The target was an HTH (helix-turn-helix) domain-containing protein from Haloferacaceae, and the sequence used may be just one domain of it. Its binding site combined helical surfaces with an extended stretch near the N-terminus and a short loop between helices.

Target sequence: MTRNRDEEGKFTELTTSESVLKILENSDDPVMTATEIADKLDVSRDTVGRKLAQLAEVDKVGRKEVGARSVVWWIK

Starting nanobody (VHH): QLQLVESGGGLVQAGGSLRLSCTASGSTRSMGWFRQGPGKEREFVAVINWKGDFTYYVDSVKGRFTISRDNAKNTLYLQMNSLKSEDTAVYYCAARVSRTTELQYWGKGTRVTVSS

Structure prediction before any mutation:
């Protein structure tokens, strides 16, 4: 259960896709993991993962698997 | 059950300043401000993480508004400078209490009116 929606049913959330982009934009590293972004934003890795997937759908971030369980992301 | 109580709203002339506060009844993680103007949808204003070392603002308030927090007092602040009539809204405090859930708590809001 979440309490993120207003009375009109619109989703309202502190963690925005723009916040994720800002983290990537401000990073000194060329790539970041979802865990690193989540630690900076103080939210779950799953929340960040969903935002990153949305951004990838619109070609604002790149994604690469770099091992058995590691994925890195970067701003395009 | 976390409770959030905003204060500091009021009537102010355009170009003026106000400082909003939001006191939480317990420990929080990320916190932020939203606002809802007359006849408009609620919109994101600003967010700050627990450490206070990451902030993000909607473009319309960048350079004019500053979000900050005092974790010893469980209090979130919004310093609003160079206020414009379009900043007129009810301002809501929001907070997460955990990184492992998406549950957010909301205050009841404080009204800010900017007159010309």
């Amino acid at each position: 259960m979440t309490r993120n929606r207003d009375e009109e049913g619109k989703f309202t959330e502190l963690t925005t896709s723009e916040s994720v982009l800002k983290i990537l934009e401000n990073s000194d590293d060329p790539v970041m993991t979802a865990t690193e972004i989540a630690d900076k934003l103080d939210v779950s890795r799953d929340t960040v993962g969903r935002k990153l997937a949305q951004l990838a759908e619109v070609d604002k971030v790149g994604r690469k698997e770099v091992g058995a369980r590691s994925v890195v992301w970067w701003i395009k | 059950q976390l409770q959030l109580v905003e204060s500091g709203g009021g009537l102010v002339q355009a170009g003026g300043s106000l400082r909003l506060s939001c006191t939480a009844s317990g420990s929080t993680r990320s916190m932020g401000w939203f606002r809802q103007g007359p006849g408009k949808e609620r919109e994101f204003v600003a967010v700050i993480n627990w450490k206070g070392d990451f902030t993000y603002y909607v473009d319309s308030v960048k350079g004019r508004f500053t979000i900050s927090r005092d974790n010893a007092k469980n209090t979130l602040y919004l310093q609003m400078n160079s206020l414009k009539s379009e900043d007129t809204a009810v301002y809501y405090c929001a907070a997460r209490v955990s990184r492992t859930t998406e549950l957010q708590y909301w205050g009841k809001g404080t009204r800010v009116t900017v007159s010309s």

Every effect reported here rests on structure prediction, so structures and outcomes alike were computed rather than measured. Residues are numbered sequentially along each chain, not by an antibody scheme. Each round made mutations in the baseline, the best binder up to that point.

Taken on its own, T100→Y in round 1 appeared neutral for predicted binding. The threonine had no consistent partner, and the tyrosine only grazed target S44, so the larger ring added little interface. The starting design remained the baseline.

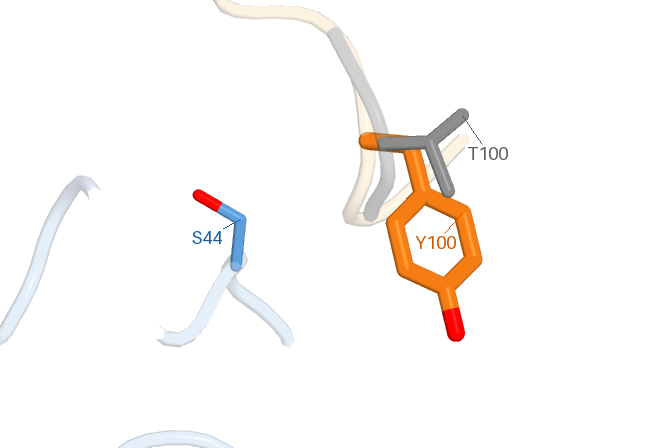
T100→Y beside target S44, with the old side chain in gray, the new one in orange and the target in blue. Each close-up shows one of several predicted models, with close polar atoms joined by dashes; a bond that most other predictions lack is treated as absent in the text.

Round 2 combined S30→H, D53→K and Q104→L, and predicted binding fell steeply. Binder S30 had lightly touched target L14, L41 and D42, binder D53 had formed a salt bridge with target K40, and binder Q104 had hydrogen-bonded to the backbone of target T12 and L14. The variant could not be placed reliably. Charge repulsion at 53 and lost hydrogen bonds at 104 were plausible causes, but neither was isolated.

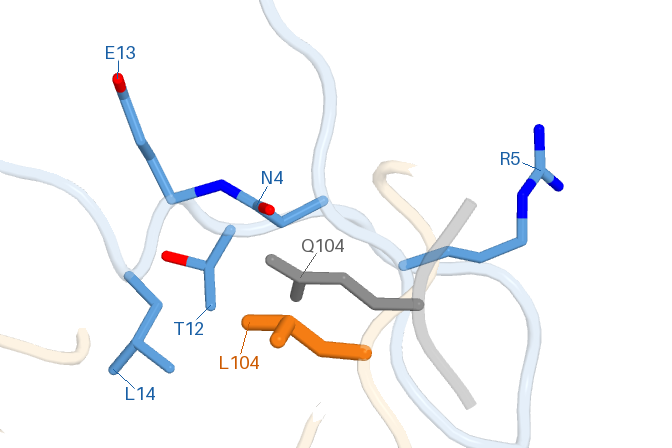
Q104→L with target N4, R5, T12, E13 and L14.

Round 3 concerned R99→Y, under which modelled binding worsened. The arginine had made a salt bridge with target D39, lain against target D42 and V43, and hydrogen-bonded to the target backbone at V43 and S44. No dependable pose emerged for tyrosine, whose neutral ring probably suited this acidic patch less well.

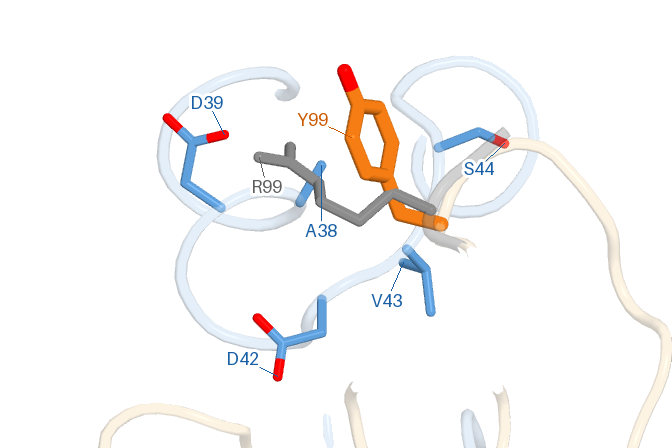
R99→Y with target A38, D39, D42, V43 and S44.

If N49→E, W50→R and R99→H were made together, round 4 predicted, binding would be severely compromised. Binder N49 had hydrogen-bonded to the backbone of target K40, and the backbone of binder W50 to target D42. With R99, all three mutations struck the same small region of the site, and the uncertain pose left the blame unassigned.

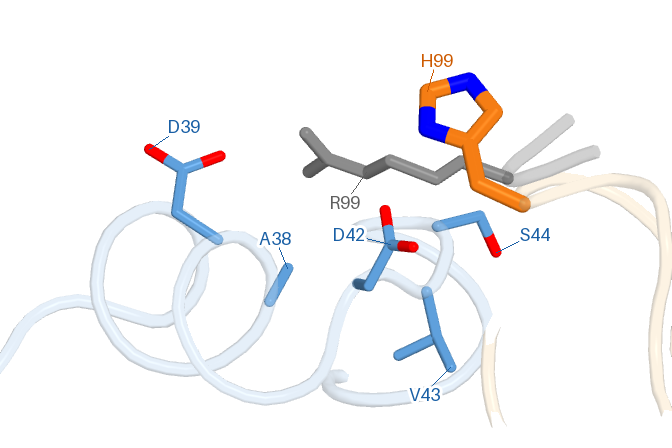
R99→H with target A38, D39, D42, V43 and S44.

R99→N, E102→Q and Q104→K appeared highly detrimental to predicted binding in round 5. The set removed the charges behind two salt bridges, binder R99 to target D39 and binder E102 to target R50, along with the amide that held the target backbone at T12 and L14. These losses may have added up, though the new geometry was unresolved.

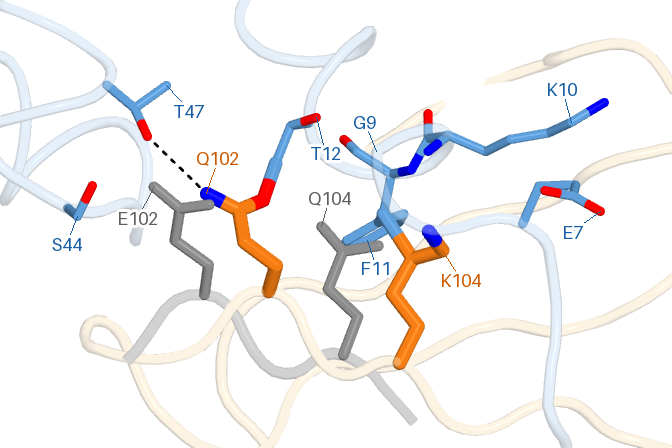
Q104→K and E102→Q with target E7, G9, K10, F11, T12, S44 and T47.

Taken as a group, R29→G, W50→R and Q104→N in round 6 were predicted to disfavor binding. Glycine could not keep the salt bridge from binder R29 to target D42, and asparagine may have been too short to replace the glutamine. There was no trustworthy pose against which to check either idea.

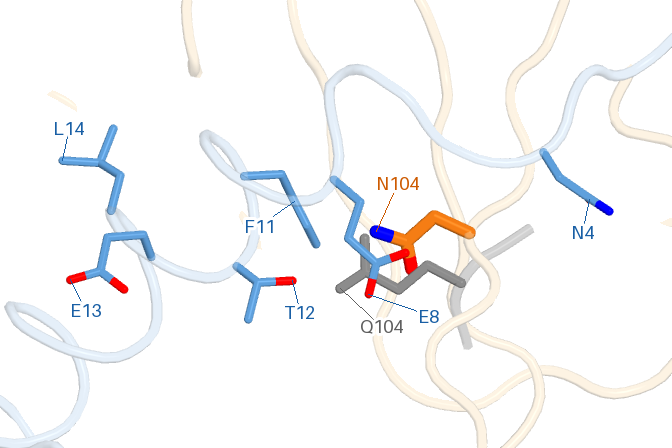
Q104→N with target N4, E8, F11, T12, E13 and L14.

For A94→D in round 7, the direction of computed binding was sharply downward. The alanine had only brushed target L14, and the variant found no settled placement. A carboxylate was probably costly to bury beside that leucine, or disturbed the nanobody itself. The baseline was still the starting design.

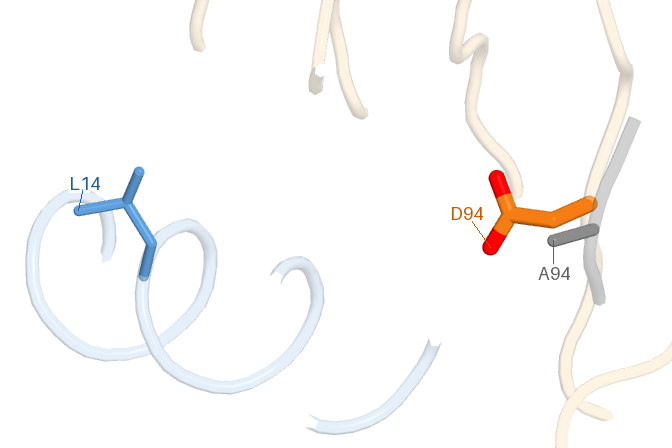
A94→D with target L14.

Round 8 brought together S30→T, N49→Y and R99→I, and predicted binding improved. Binder T30 packed against target L14, which serine had hardly reached. Binder Y49 traded the hydrogen bond to target K40 for one to target S19, and lay against target S19, L41 and V43. Binder I99 kept the packing on target D42 and V43 but lost the arginine's polar contacts. Elsewhere, binder F34 and E41 gained contact with target F11, while E41 lost both a salt bridge to target K10 and an unfavorable approach to target E8. The round could not apportion credit, and all three mutations entered the baseline.

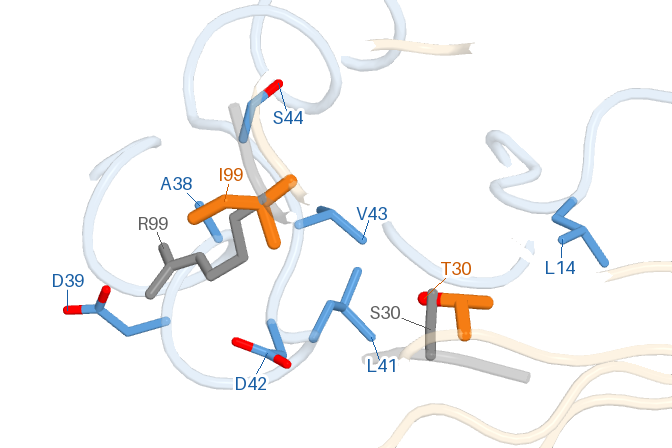
R99→I and S30→T with target L14, A38, D39, L41, D42, V43 and S44.

With R96→K, I99→R and L103→E, round 9 predicted that binding would be improved again. Binder R99 recovered its salt bridge to target D39 and its hydrogen bonds to target V43 and S44. Binder K96 rested on target L14, as R96 had in the baseline, while E103 gave up the leucine's contact with target R3. The restored arginine was the likeliest contributor, although it was not isolated. All three were carried forward.

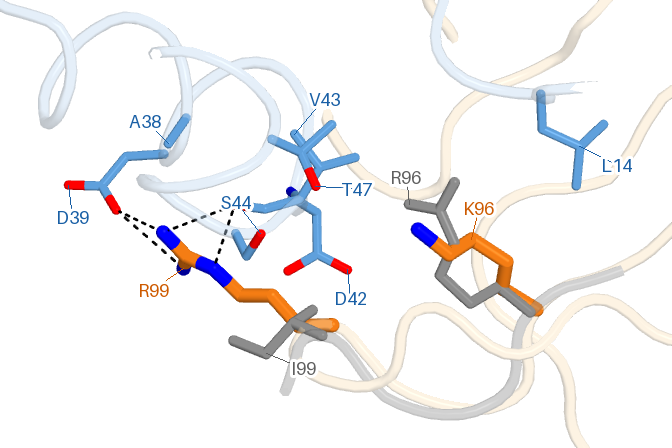
I99→R and R96→K with target L14, A38, D39, D42, V43, S44 and T47.

Y49→I, R99→Y and T100→F appeared very damaging to modelled binding in round 10, and gave no reliable pose. Isoleucine lacked the tyrosine's means of hydrogen-bonding to target S19 and the backbone of target T16, and the charge facing target D39 was again removed. Binder T100 had only skimmed target S44, so its replacement perhaps mattered least.

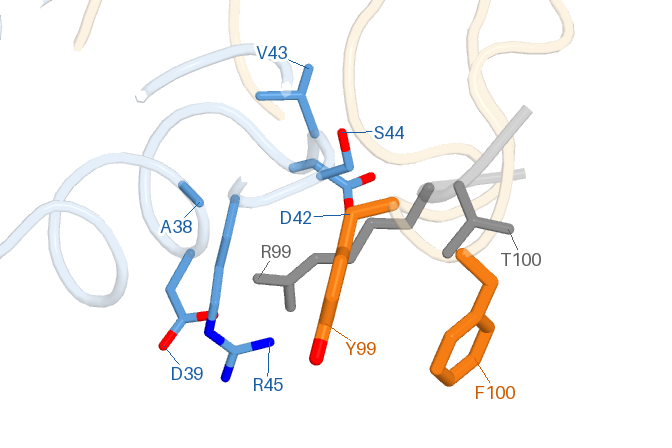
R99→Y and T100→F with target A38, D39, D42, V43, S44 and R45.

By itself, the reversion T30→S in round 11 was predicted to disfavor binding. Packing against target L14 dwindled to a faint touch, although binder E41 gained contact with target F11. Threonine's extra methyl group probably filled space beside the leucine, suggesting that it had contributed in round 8. T30 stayed.

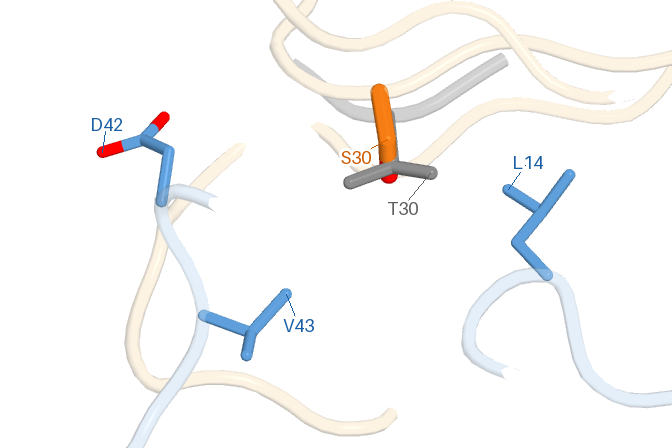
T30→S with target L14, D42 and V43.

Round 12 made R29→L, and expected binding dropped a long way. Leucine still lay against target D42 but could not form the arginine's salt bridge. Binder F44 also lost contact with target T16, and binder Y49 with target S19 and V43. The charge pair may therefore have helped to seat the wider interface.

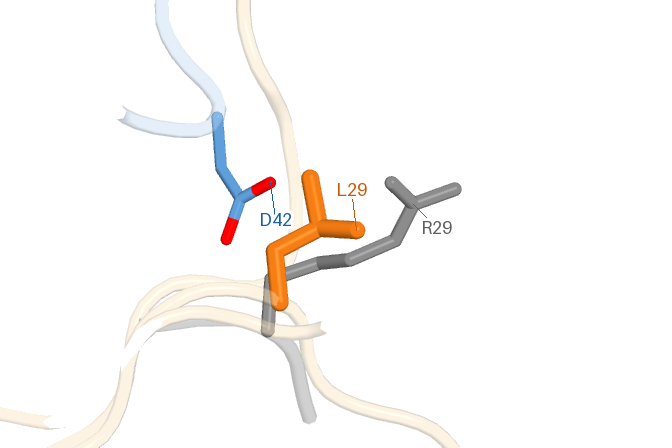
R29→L with target D42.

The mutation in round 13 was A94→V, and predicted binding held. Both side chains packed against target L14, though binder F34 lost its own contact with that leucine. Set beside round 7, this suggested that the position tolerated a little more hydrophobic bulk far better than a negative charge. The baseline kept alanine.

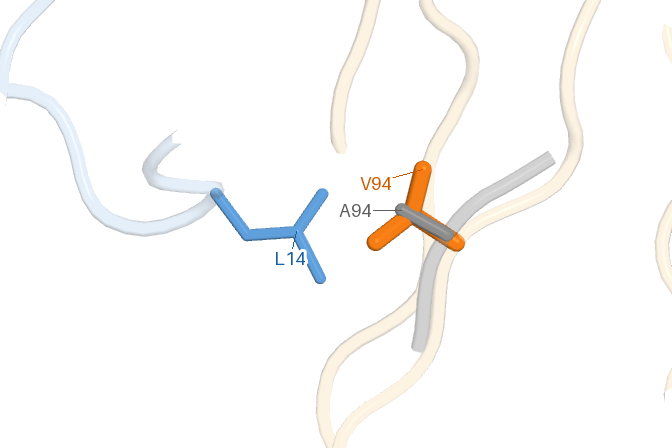
A94→V with target L14.

Were V47→F, T55→W and A95→T made, as in round 14, binding would be expected to suffer greatly. Binder V47 had packed against target L14, which binder A95 scarcely reached, and binder T55 had used its backbone to hydrogen-bond with target K22. All three replacements were larger, so crowding was plausible, but the pose was too uncertain to show it.

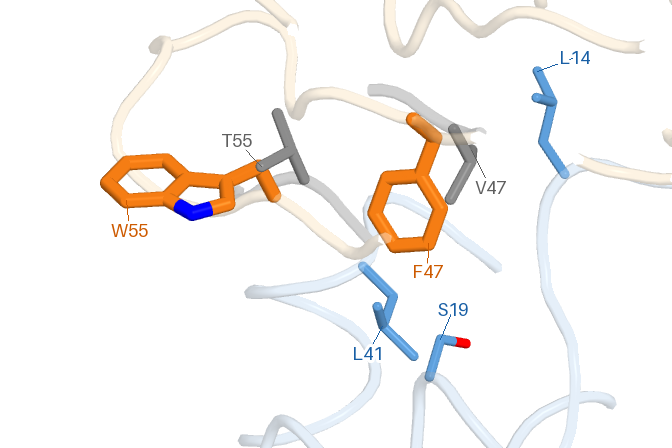
V47→F and T55→W with target L14, S19 and L41.

V47→L alone appeared strongly detrimental to computed binding in round 15. Valine's contact with target L14 gave way to a complex that could not be modelled with confidence. Since leucine is also hydrophobic, the position probably depended on valine's compact, beta-branched shape.

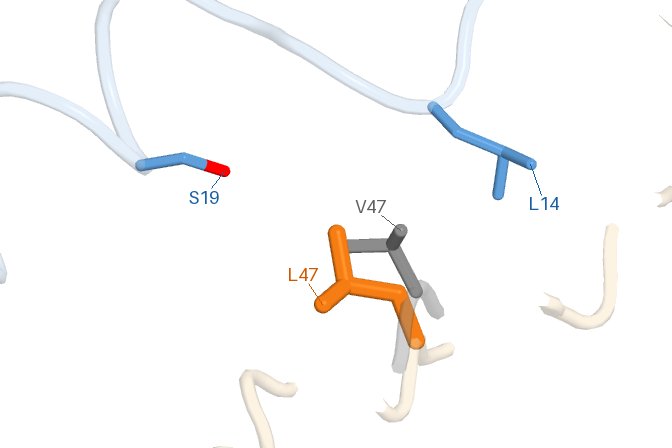
V47→L with target L14 and S19.

Taken alone, Y49→N in round 16 was predicted to favor binding. Asparagine exchanged the tyrosine's broad contacts with target T15, T16, S19, L41 and V43 for the original hydrogen bond to the backbone of target K40. Binder E41 gained packing on target F11 and binder Y56 on target K22, while binder W50 and K96 lost theirs on target D42 and L14, respectively. The smaller residue may have let the surfaces settle better, though the contacts did not clearly explain the gain. N49 joined the baseline.

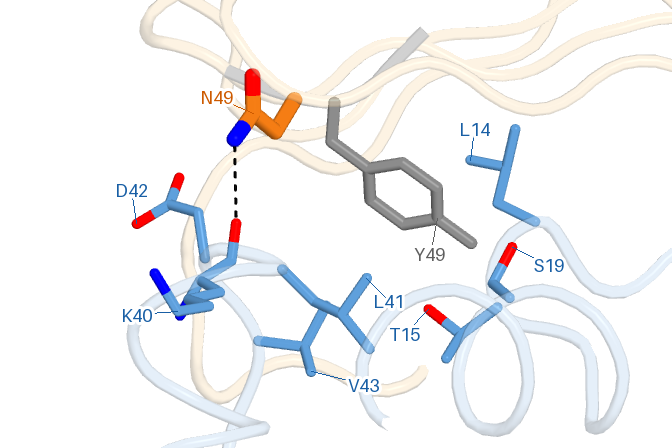
Y49→N with target L14, T15, S19, K40, L41, D42 and V43.

Round 17 combined K96→R, E102→D and Q104→L, and predicted binding moved far downward. Binder R96 gained a hydrogen bond to the backbone of target D42, and binder D102 kept the salt bridge to target R50 while adding a hydrogen bond to target T47. Binder L104 made a backbone hydrogen bond to target N4 but lost those to target T12 and L14. That loss was a reasonable suspect, though it was not tested separately.

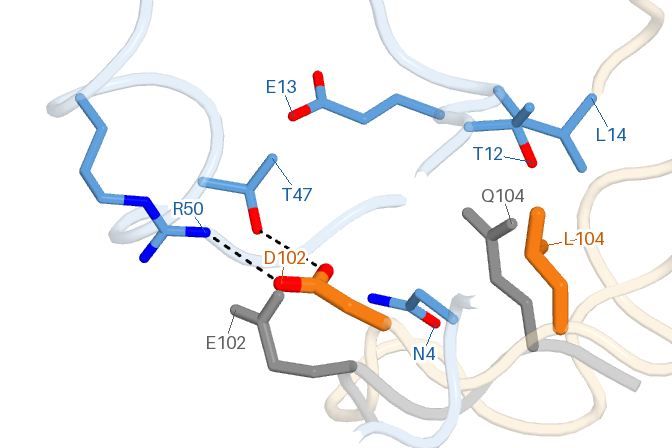
Q104→L and E102→D with target N4, T12, E13, L14, T47 and R50.

Round 18 concerned F54→Y, and modelled binding worsened. Phenylalanine had lain against target S19, K22, I23 and L41. Tyrosine added a hydrogen bond to the backbone of target S19 but lost the contact with target K22. The new bond may not have repaid the cost of placing a hydroxyl in a largely hydrophobic patch.

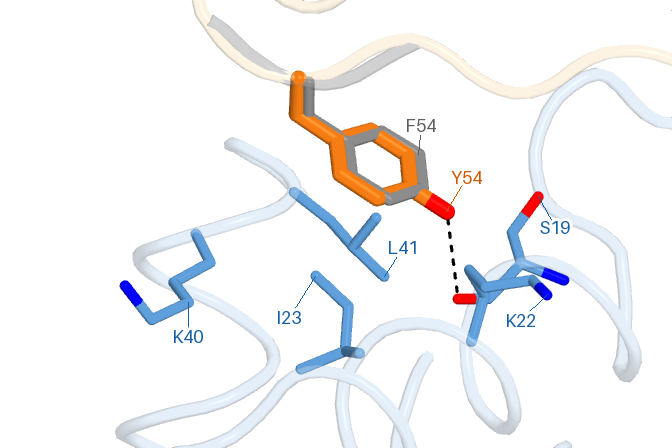
F54→Y with target S19, K22, I23, K40 and L41.

G32→A appeared detrimental to predicted binding in round 19. Alanine packed against target L14, which glycine had only just reached, but binder V47 lost that leucine, and binder F34 and Q104 lost their packing on target E13. The added methyl group seemed to push this target segment away from its other partners.

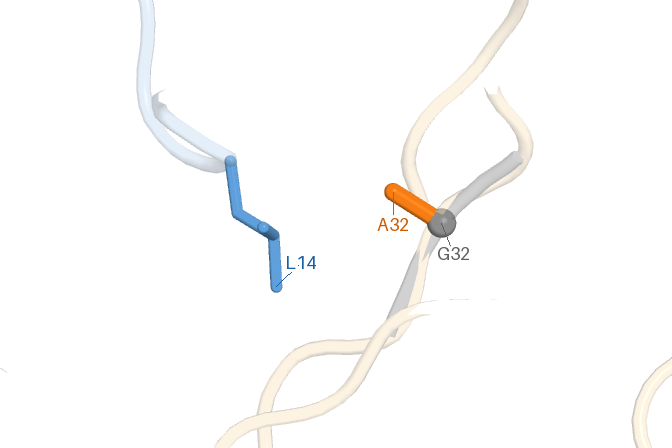
G32→A with target L14.

The best design overall was the baseline set in round 16, which differed from the start by S30→T, R96→K and L103→E. Its predicted binding was far better than that of the start, and its interface was modelled with moderate confidence.

Final sequence: QLQLVESGGGLVQAGGSLRLSCTASGSTRTMGWFRQGPGKEREFVAVINWKGDFTYYVDSVKGRFTISRDNAKNTLYLQMNSLKSEDTAVYYCAAKVSRTTEEQYWGKGTRVTVSS

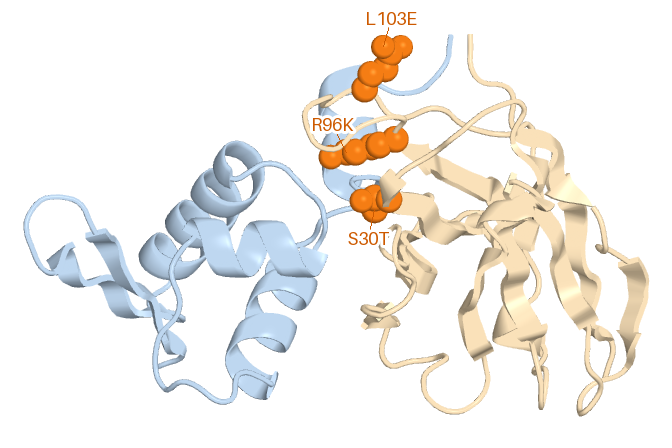
The whole final complex, with the target in pale blue, the binder in pale orange and the side chains that differ from the start as orange spheres.

The predictions favored a close hydrophobic fit around target L14, supplied by binder T30, F34, V47 and a small nonpolar residue at 94, with G32 leaving room. Binder Q104 held the neighboring target backbone, and every set that replaced it fared worse. At the acidic patch of target D39 and D42, the preference was for arginines at binder 29 and 99, with asparagine rather than tyrosine at 49 to meet the backbone of target K40. Binder E102 paired with target R50, and a plain phenyl ring at binder 54 suited target I23 and L41. The separate value of binder K96 and E103 remained unknown. The changes to avoid, on these predictions, were added bulk at binder 32 or 47, a negative charge at 94, a hydroxyl on the ring at 54, and loss of the positive charges at 29 and 99.